# A nanobody against the ribosomal processing cysteine protease Prp

The starting design is a nanobody that rests its CDR2 and CDR3 loops against Prp, a ribosomal processing cysteine protease from Oscillospiraceae. All structures and outcomes here are computer predictions based on a modelled interface, not measurements.

Target sequence: MICADFFRNEHDRLVGFRITGHAGYADYGEDVCCASVSSAVMLTANTVTEAFKIKADVAVEENEIILRLENDSSEEGDKLILGLLTHLYFLAEEFSGRIKVTVRDN

Starting nanobody: QVQLQESGGGLVMTGGSLRLSCAVSGRTDEVGIVAWFRQAPGKEREFVSGMLWLVSRTYSADSVKDRFTISRDKTKNTVYLQMNSLKPEDTAVYYCAATDSLRLLLLYRPSFYKYWGQGTQVTVSS

Computed backbone of the complex, before any changes:
């Protein structure tokens, strides 16, 4: 089970996420669900930090990826994270029972 | 299953305001998007305004985005459409619709929505 937690602030802006389970890089050649999630997460993180140069704390572990924006007022960061949220929600439809998407208050 | 019940329609003069309500019941924990559509006589249903259930993000058709506001009362599972500066062209049956998906590319397609209310008539007179 992949758990995708998205964090929002008091102004309803998305400020970070935590993906647990097989969200990190895995050696599973046959696990398309984990590969699909990991690819989307890494694309998002790289777009935030490298393409948009948004300051964020990114932690990558074996079974956990965390991104937290330094500035919780970033409009661009909010929209990039929303893109990941809606995409993982779509993947949860495709991989029934494999992905859980949750929005949490920060 | 999700059930939707609209209310608040009626007759109003040009320039007036109405607030539509959509009570959302049933398996509301599986709702992804709630949206308002409208259908004028002889026309196809068209998207008016929609809201993501999980994060309360809103989207409106360009023709209404400066006059209509979608909102949600989290305590009542009710979605509102505040319609201001009404015009005769806004005369239509207004439908509340819901889907269990967040595919934003399909946001404005009626065929994307699985659950529909019965509709409420809005008539704007000169």

Numbering runs sequentially along each chain, without an antibody scheme. CDR3 lies against a helical surface bearing the target's Thr86, Tyr89, Phe90 and Glu93. CDR2 also touches that tyrosine, and reaches the target's strand residue Val103 and loop residue Asp12. Each variant is compared with the reference, meaning the best design so far.

## CDR2 and the CDR3 contact with Glu93

The first variant puts tyrosine in place of the binder's Leu54, which rests on the target's Tyr89, and histidine in place of Ser101, which hydrogen-bonds to the target's Glu93. The pair is predicted to impair binding severely. No reliable bound arrangement emerges, so the contacts cannot show which ring is responsible.

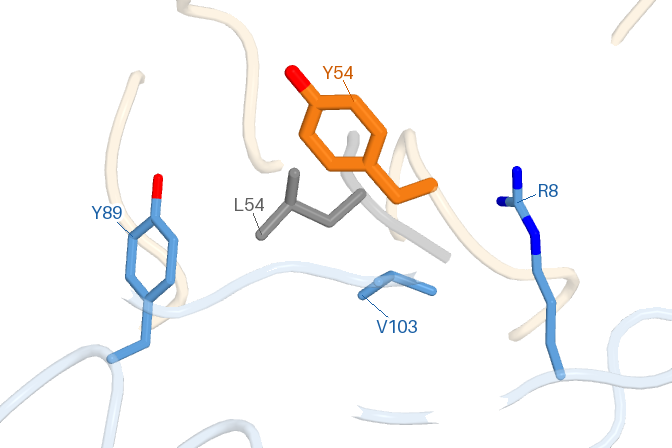
Tyrosine in place of Leu54 near the target's Arg8, Tyr89 and Val103, with the old side chain gray, the new one orange and target residues blue. These views use one predicted model apiece and draw its polar contacts as dashes; the discussion ignores those that don't recur across predictions.

Next, arginine in place of Ser101 comes with serine in place of Arg57, which hydrogen-bonds to the target's Asp12 backbone and forms a salt bridge with its Asp78. The modelled interface improves, and this becomes the reference. Arg101 lies against Glu93 and forms a salt bridge, while Ser57 only grazes the target's Leu82. CDR2 also resettles: Leu54 moves to the target's Val103, Val55 moves to its Leu14, and Ser56 bonds backbone to backbone with Asp12. Either the charge pairing or this shift could contribute.

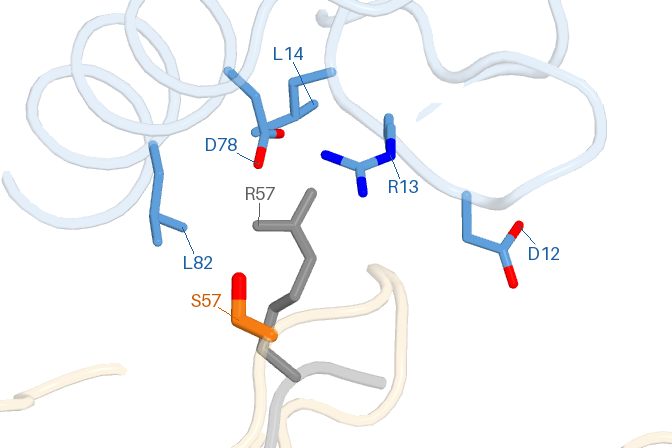
Serine in place of Arg57, with the target's Asp12, Asp78 and Leu82.

Another variant has alanine in place of Leu54 and threonine in place of Leu102. The former leucine touches the target's Val103 and makes a backbone hydrogen bond to its Arg8, and the latter lies on Tyr89. This is computed to be strongly unfavorable, leaving no dependable docking. Both replacements remove hydrophobic surface, a plausible shared cause.

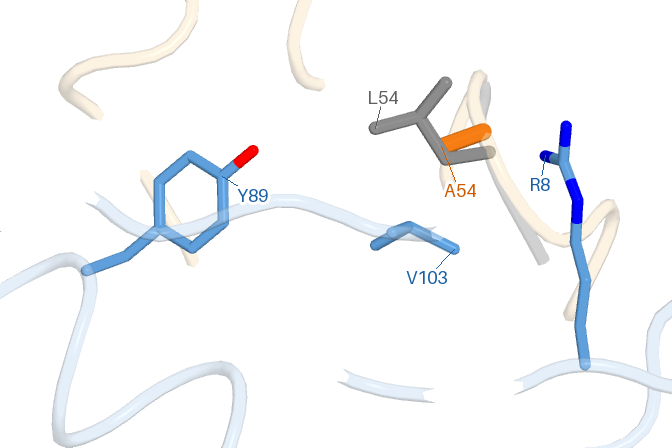
Alanine in place of Leu54, overlaid on the reference pose with the target's Arg8, Tyr89 and Val103.

## CDR1 and the Asp12 loop

In CDR1, the binder's Gly32 has no consistent target contact. Leucine in place of Gly32 is predicted to improve binding, and it is carried forward with Ser57 and Arg101 as the new reference. The leucine settles on the target's Tyr89, probably covering aromatic surface that glycine cannot reach. Elsewhere, the binder's Leu52, Lys74 and Leu102 gain contact with the target's Leu82, Asp12 and Leu85, respectively.

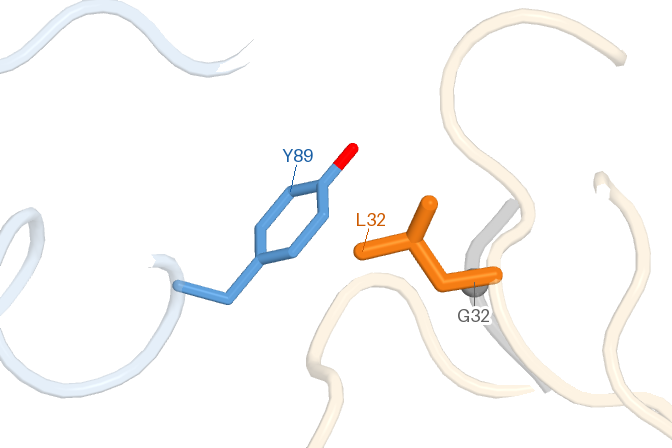
Leucine in place of Gly32, beside the target's Tyr89.

Back in CDR2, Val55 touches the target's Leu14, and Ser56 lies against Asp12 and hydrogen-bonds to its backbone. With methionine in place of Val55 and tyrosine in place of Ser56, the modelled interface deteriorates sharply. Methionine extends to the target's Leu85 and Val103, and tyrosine to its Arg13. However, position 56 keeps only its main-chain hydrogen bond, and the binder's Lys74 loses its packing against Asp12. The added bulk may crowd this loop.

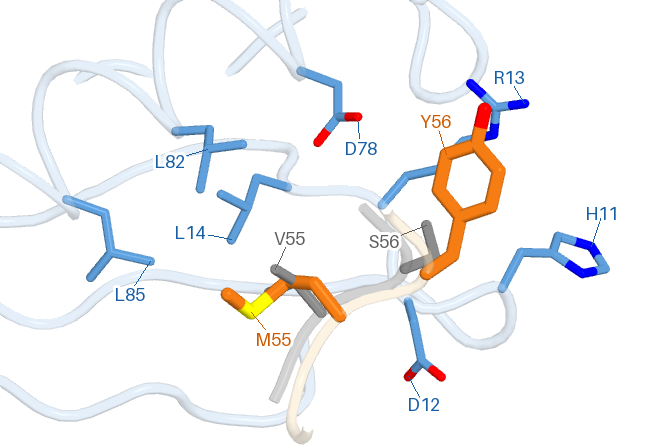
Tyrosine in place of Ser56 and methionine in place of Val55, with the target's Asp12, Arg13, Leu14 and Leu85.

## The helical face around Thr86 and Leu82

The binder's Leu104 sits against the target's Thr86. Tyrosine in place of Leu104 is computed to be highly unfavorable. The ring finds no stable contact, the binder's Leu52 and Leu102 lose the target's Leu82 and Leu85, and the salt bridge from framework Arg72 to Asp12 disappears. A large, rigid side chain seems to unsettle the wider fit.

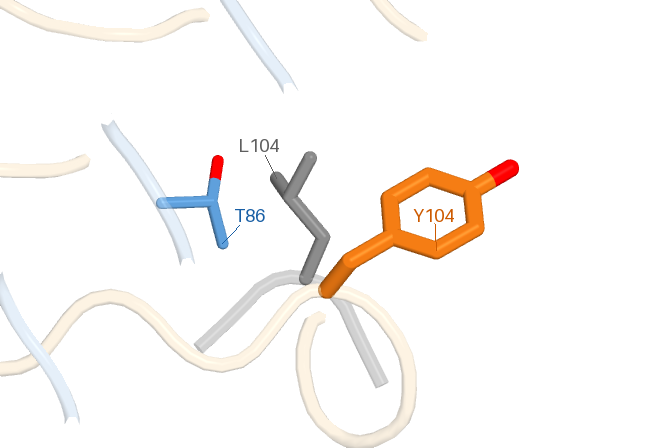
Tyrosine in place of Leu104, with the target's Thr86.

Phenylalanine in place of Leu104 puts a ring without the hydroxyl at the same Thr86 contact. It is predicted to impair binding, though less than tyrosine. It touches both Thr86 and Leu82 of the target, but the Arg72 salt bridge is again lost. Leucine's shape apparently fits better than either ring, and the hydroxyl may add a further cost.

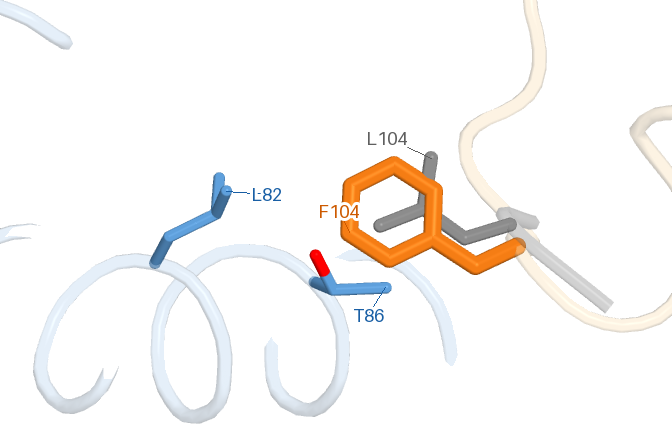
Phenylalanine in place of Leu104, with the target's Leu82 and Thr86.

The target's Leu82 is in contact with the binder's Leu52 and just within reach of Ser57. With asparagine in place of Leu52 and glutamate in place of Ser57, the modelled interface deteriorates. Asparagine hardly reaches Leu82, whereas glutamate lies against it and pairs with the target's Lys79. Leu54 regains Tyr89, but Ser56 and Lys74 each lose some of their hold on Asp12. The new salt bridge may not make up for that disturbance.

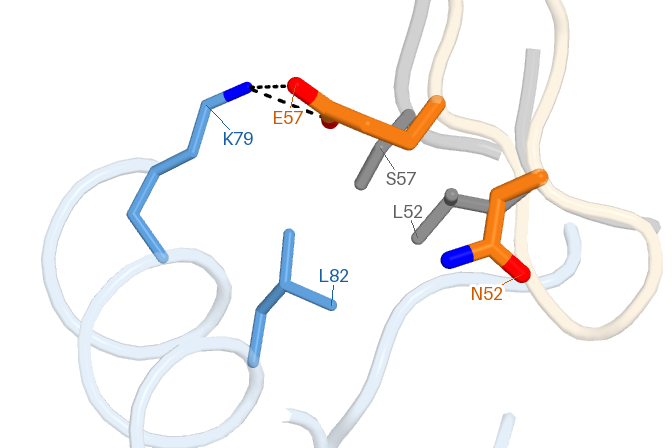
Glutamate in place of Ser57 and asparagine in place of Leu52, with the target's Lys79 and Leu82.

The binder's Leu32 touches the target's Tyr89, while Leu102 spans Leu85, Thr86 and Tyr89. Valine in place of Leu32 together with isoleucine in place of Leu102 is predicted to impair binding greatly. Both still meet Tyr89, but position 102 loses Leu85, and the binder's Leu52 leaves Leu82. These side chains branch closer to the backbone than leucine does, so shape probably matters as well as hydrophobicity.

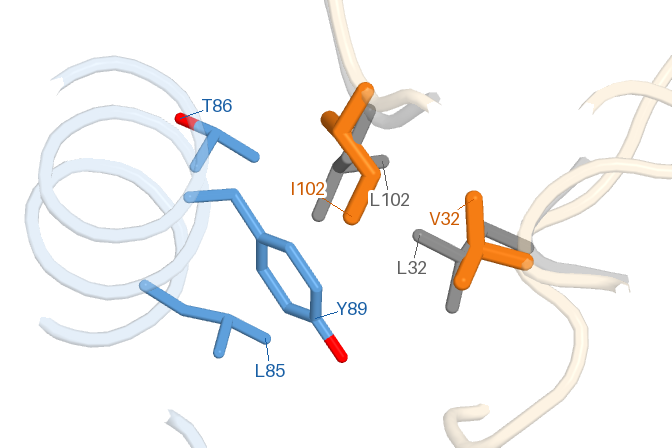
Isoleucine in place of Leu102 and valine in place of Leu32, with the target's Leu85, Thr86 and Tyr89.

Further along the helix, the target's Phe90 supports the binder's Arg103. Aspartate in place of Arg103 is computed to be very unfavorable. It makes no lasting contact, Arg101 loses its salt bridge to Glu93, and Lys74 no longer packs against Asp12. A short acidic side chain likely fails to cover the ring and is repelled by the target's nearby Glu93 and Glu94.

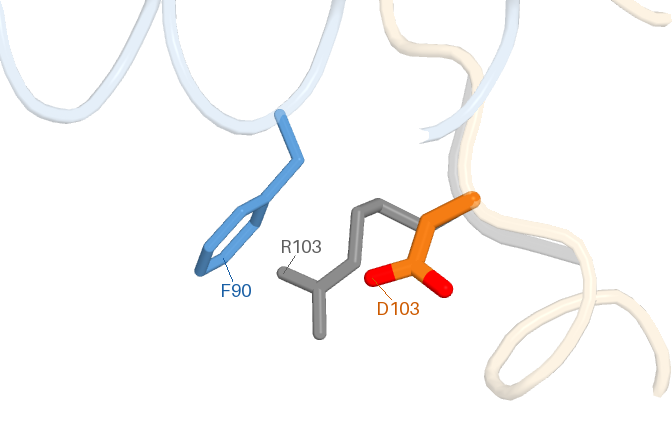
Aspartate in place of Arg103, with the target's Phe90.

## The strand, the loop and the Tyr89 patch

One variant combines glutamate in place of Leu54, at the target's Arg8 and Val103, with glutamine in place of Leu102, at its Leu85, Thr86 and Tyr89. The modelled interface deteriorates drastically, and the nanobody can no longer be placed with confidence. Burying polar groups against largely hydrophobic surfaces is a likely cost.

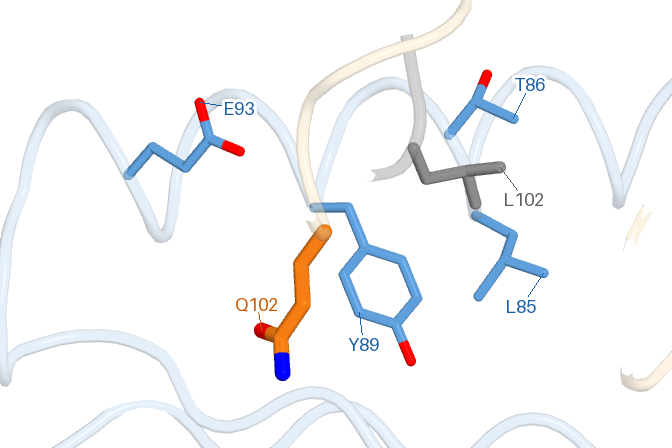
Glutamine in place of Leu102, overlaid on the reference pose with the target's Leu85, Thr86 and Tyr89.

Asparagine in place of Ser56, the binder's contact with Asp12, is paired with glycine in place of Tyr108, which has no regular target contact. Predicted binding is essentially unchanged, so the reference stays. Asparagine keeps the main-chain hydrogen bond and the packing against Asp12 but loses serine's additional bond, and glycine remains out of contact. That additional bond therefore looks dispensable.

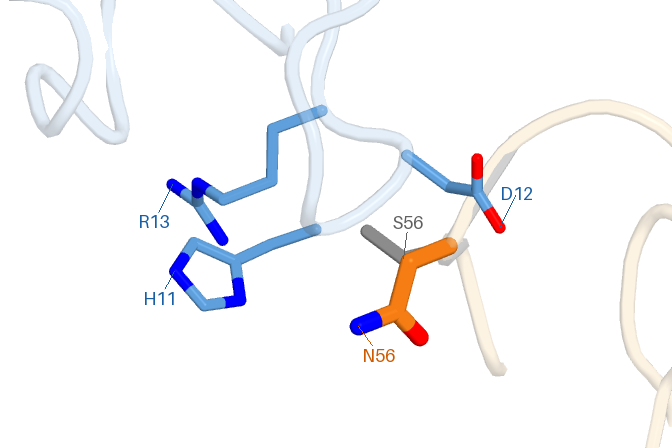
Asparagine in place of Ser56, with the target's His11, Asp12 and Arg13.

The binder's leucines at Tyr89 change together again, with isoleucine in place of Leu32 and phenylalanine in place of Leu102. This is predicted to impair binding heavily. Both keep their target partners, and Phe102 adds a backbone hydrogen bond to Thr86, but the binder's Leu104 loses that threonine. The ring may displace its neighbor, although the contacts explain little of so large a drop.

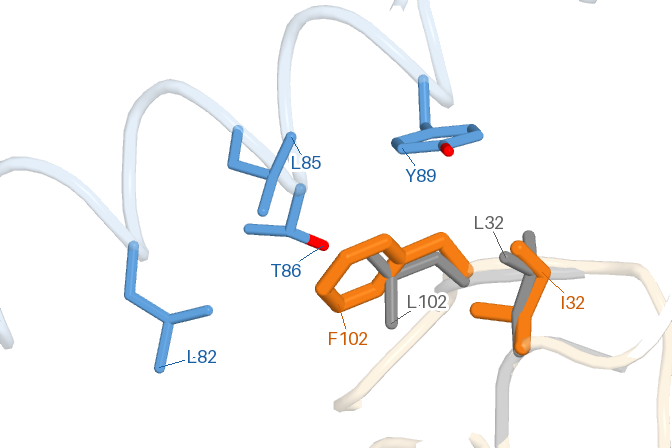
Phenylalanine in place of Leu102 and isoleucine in place of Leu32, with the target's Leu85, Thr86 and Tyr89.

Phenylalanine in place of Leu32, on the target's Tyr89, accompanies lysine in place of Leu54, at its Arg8 and Val103. The combination is computed to be strongly unfavorable and yields no trustworthy complex. A positive charge beside Arg8 and a hydrophobic valine is a plausible problem, though its effect is not isolated.

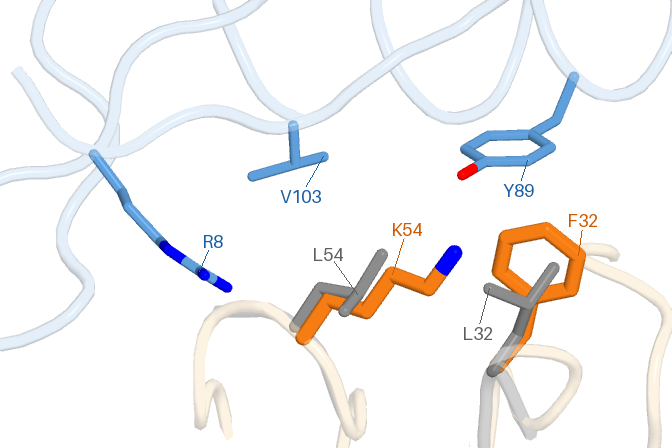
Lysine in place of Leu54 and phenylalanine in place of Leu32, overlaid on the reference pose with the target's Arg8, Tyr89 and Val103.

Valine in place of Leu52 shortens the binder side chain that meets the target's Leu82. The modelled interface holds about level, and the reference is retained. Valine makes no persistent contact, which suggests that this contact contributes little.

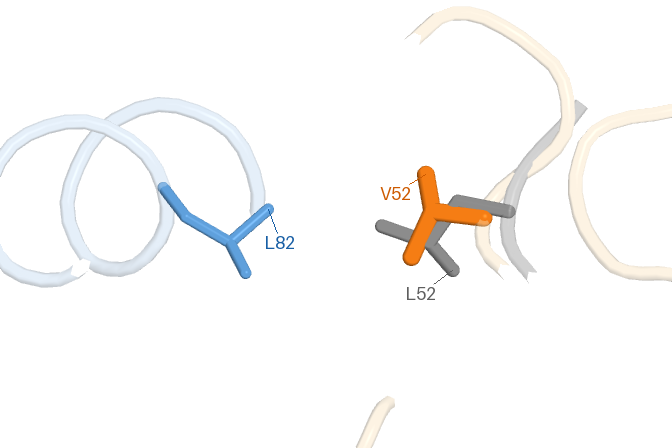
Valine in place of Leu52, with the target's Leu82.

## CDR3 and its neighbors along the helix

Phenylalanine in place of Leu32 is now combined with serine in place of Arg103, changing the binder's contacts with Tyr89 and Phe90. The pair is predicted to impair binding. Phe32 stays on Tyr89, but serine falls short of Phe90 and the binder's Leu102 loses Leu85. Uncovering Phe90 may contribute, as with aspartate. A complex still forms with Phe32, adding to the suspicion that Lys54 disrupts the earlier pairing.

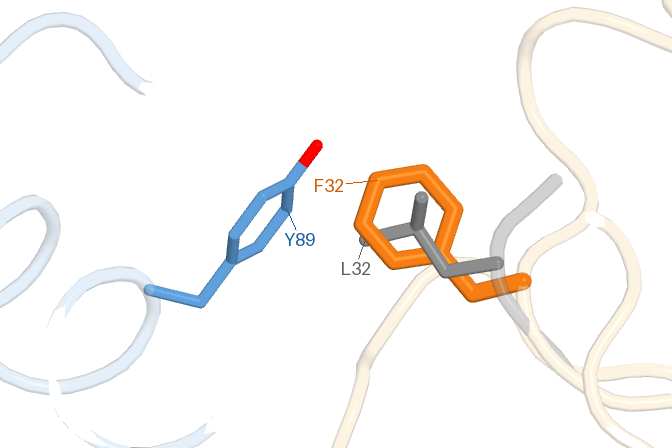
Phenylalanine in place of Leu32, with the target's Tyr89.

Serine in place of Arg101, which forms the salt bridge to the target's Glu93, restores the starting residue. The reversal is computed to be unfavorable. Serine hydrogen-bonds to Glu93 and the binder's Arg103 picks up a salt bridge with Glu94, while Leu52 loses Leu82. This isolates a benefit of Arg101, probably from its charge and reach, and leaves the contribution of Ser57 unresolved.

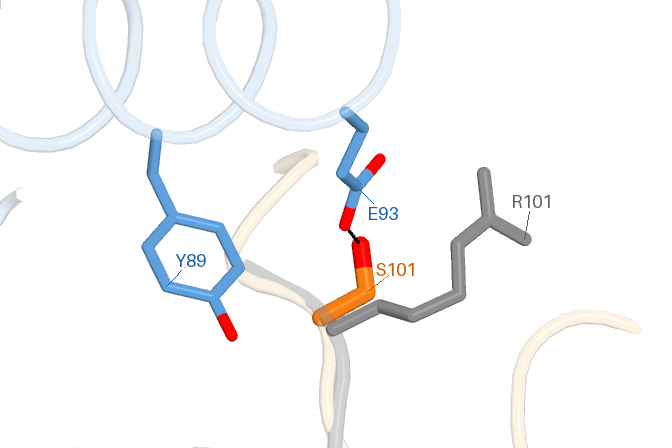
Serine in place of Arg101, with the target's Tyr89 and Glu93.

Another pairing puts tyrosine in place of Val55, at the target's Leu14, and phenylalanine in place of Leu102, at its Leu85, Thr86 and Tyr89. The modelled interface deteriorates severely, with no credible binding position. The rings may be too bulky for these sites, but their effects cannot be separated.

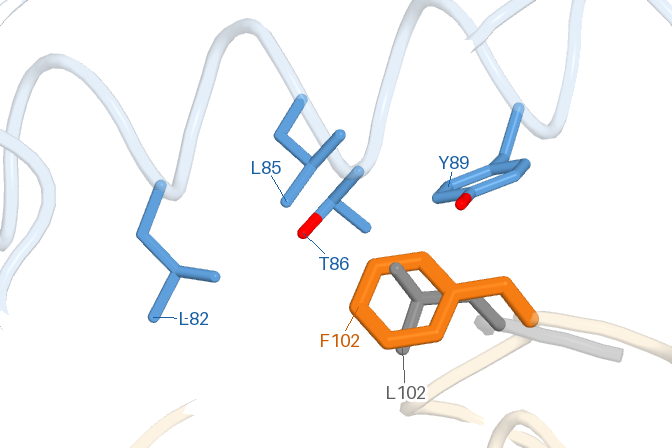
Phenylalanine in place of Leu102, with the target's Leu82, Leu85, Thr86 and Tyr89.

Glutamine in place of Leu102, on its own, alters that same helical contact. It is predicted to impair binding profoundly, and no well-defined complex remains. This replacement is therefore sufficient to disrupt the model, most likely because a polar amide cannot stand in for leucine against the target's Leu85 and Tyr89.

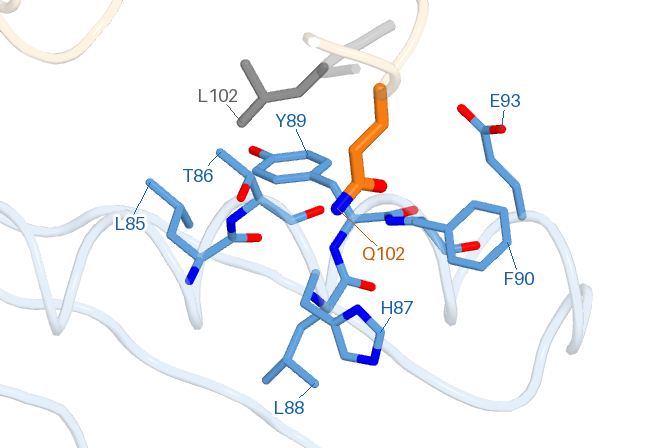
Glutamine in place of Leu102, overlaid on the reference pose with the target's Leu85, Thr86, Tyr89 and Phe90.

## What the target wants from a binder

The best design has leucine in place of Gly32, serine in place of Arg57 and arginine in place of Ser101. Its predicted binding is far better than that of the start, with moderate confidence in the modelled interface.

Final nanobody: QVQLQESGGGLVMTGGSLRLSCAVSGRTDEVLIVAWFRQAPGKEREFVSGMLWLVSSTYSADSVKDRFTISRDKTKNTVYLQMNSLKPEDTAVYYCAATDRLRLLLLYRPSFYKYWGQGTQVTVSS

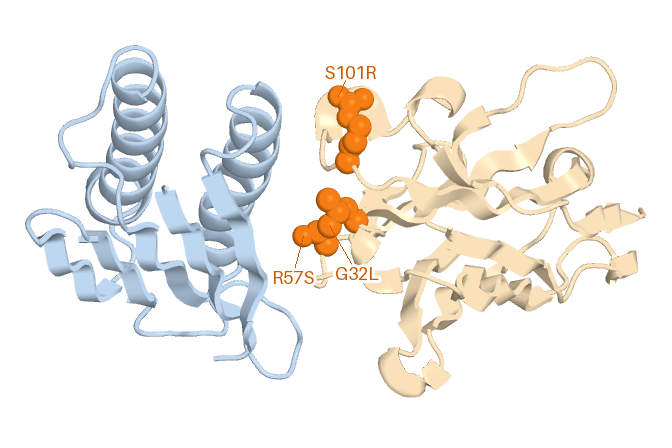
The whole final complex, with the target pale blue, the binder pale orange and side chains that differ from the start as orange spheres.

The predictions favor leucines against the target's helical face: binder position 102 across Leu85, Thr86 and Tyr89, position 32 on Tyr89, and position 104 on Thr86. Beside them, they favor long, positive side chains, with the binder's Arg101 pairing with Glu93 and Arg103 covering Phe90.

In CDR2, they support keeping Leu54 on the target's Val103 and Val55 on its Leu14, although these positions change only alongside others. A compact polar residue at 56 suits the backbone bond to the target's Asp12, which also pairs with the binder's Arg72 and Lys74. Position 52 tolerates valine, and Tyr108 appears dispensable.

The predictions disfavor glutamine at binder position 102, aromatic rings at 104 and an acid at 103. Paired replacements also caution against other shapes at 102, polar or charged residues at 54, and bulk at 55 and 56. Added contacts do not by themselves improve predicted binding, especially when they come at the expense of the existing fit.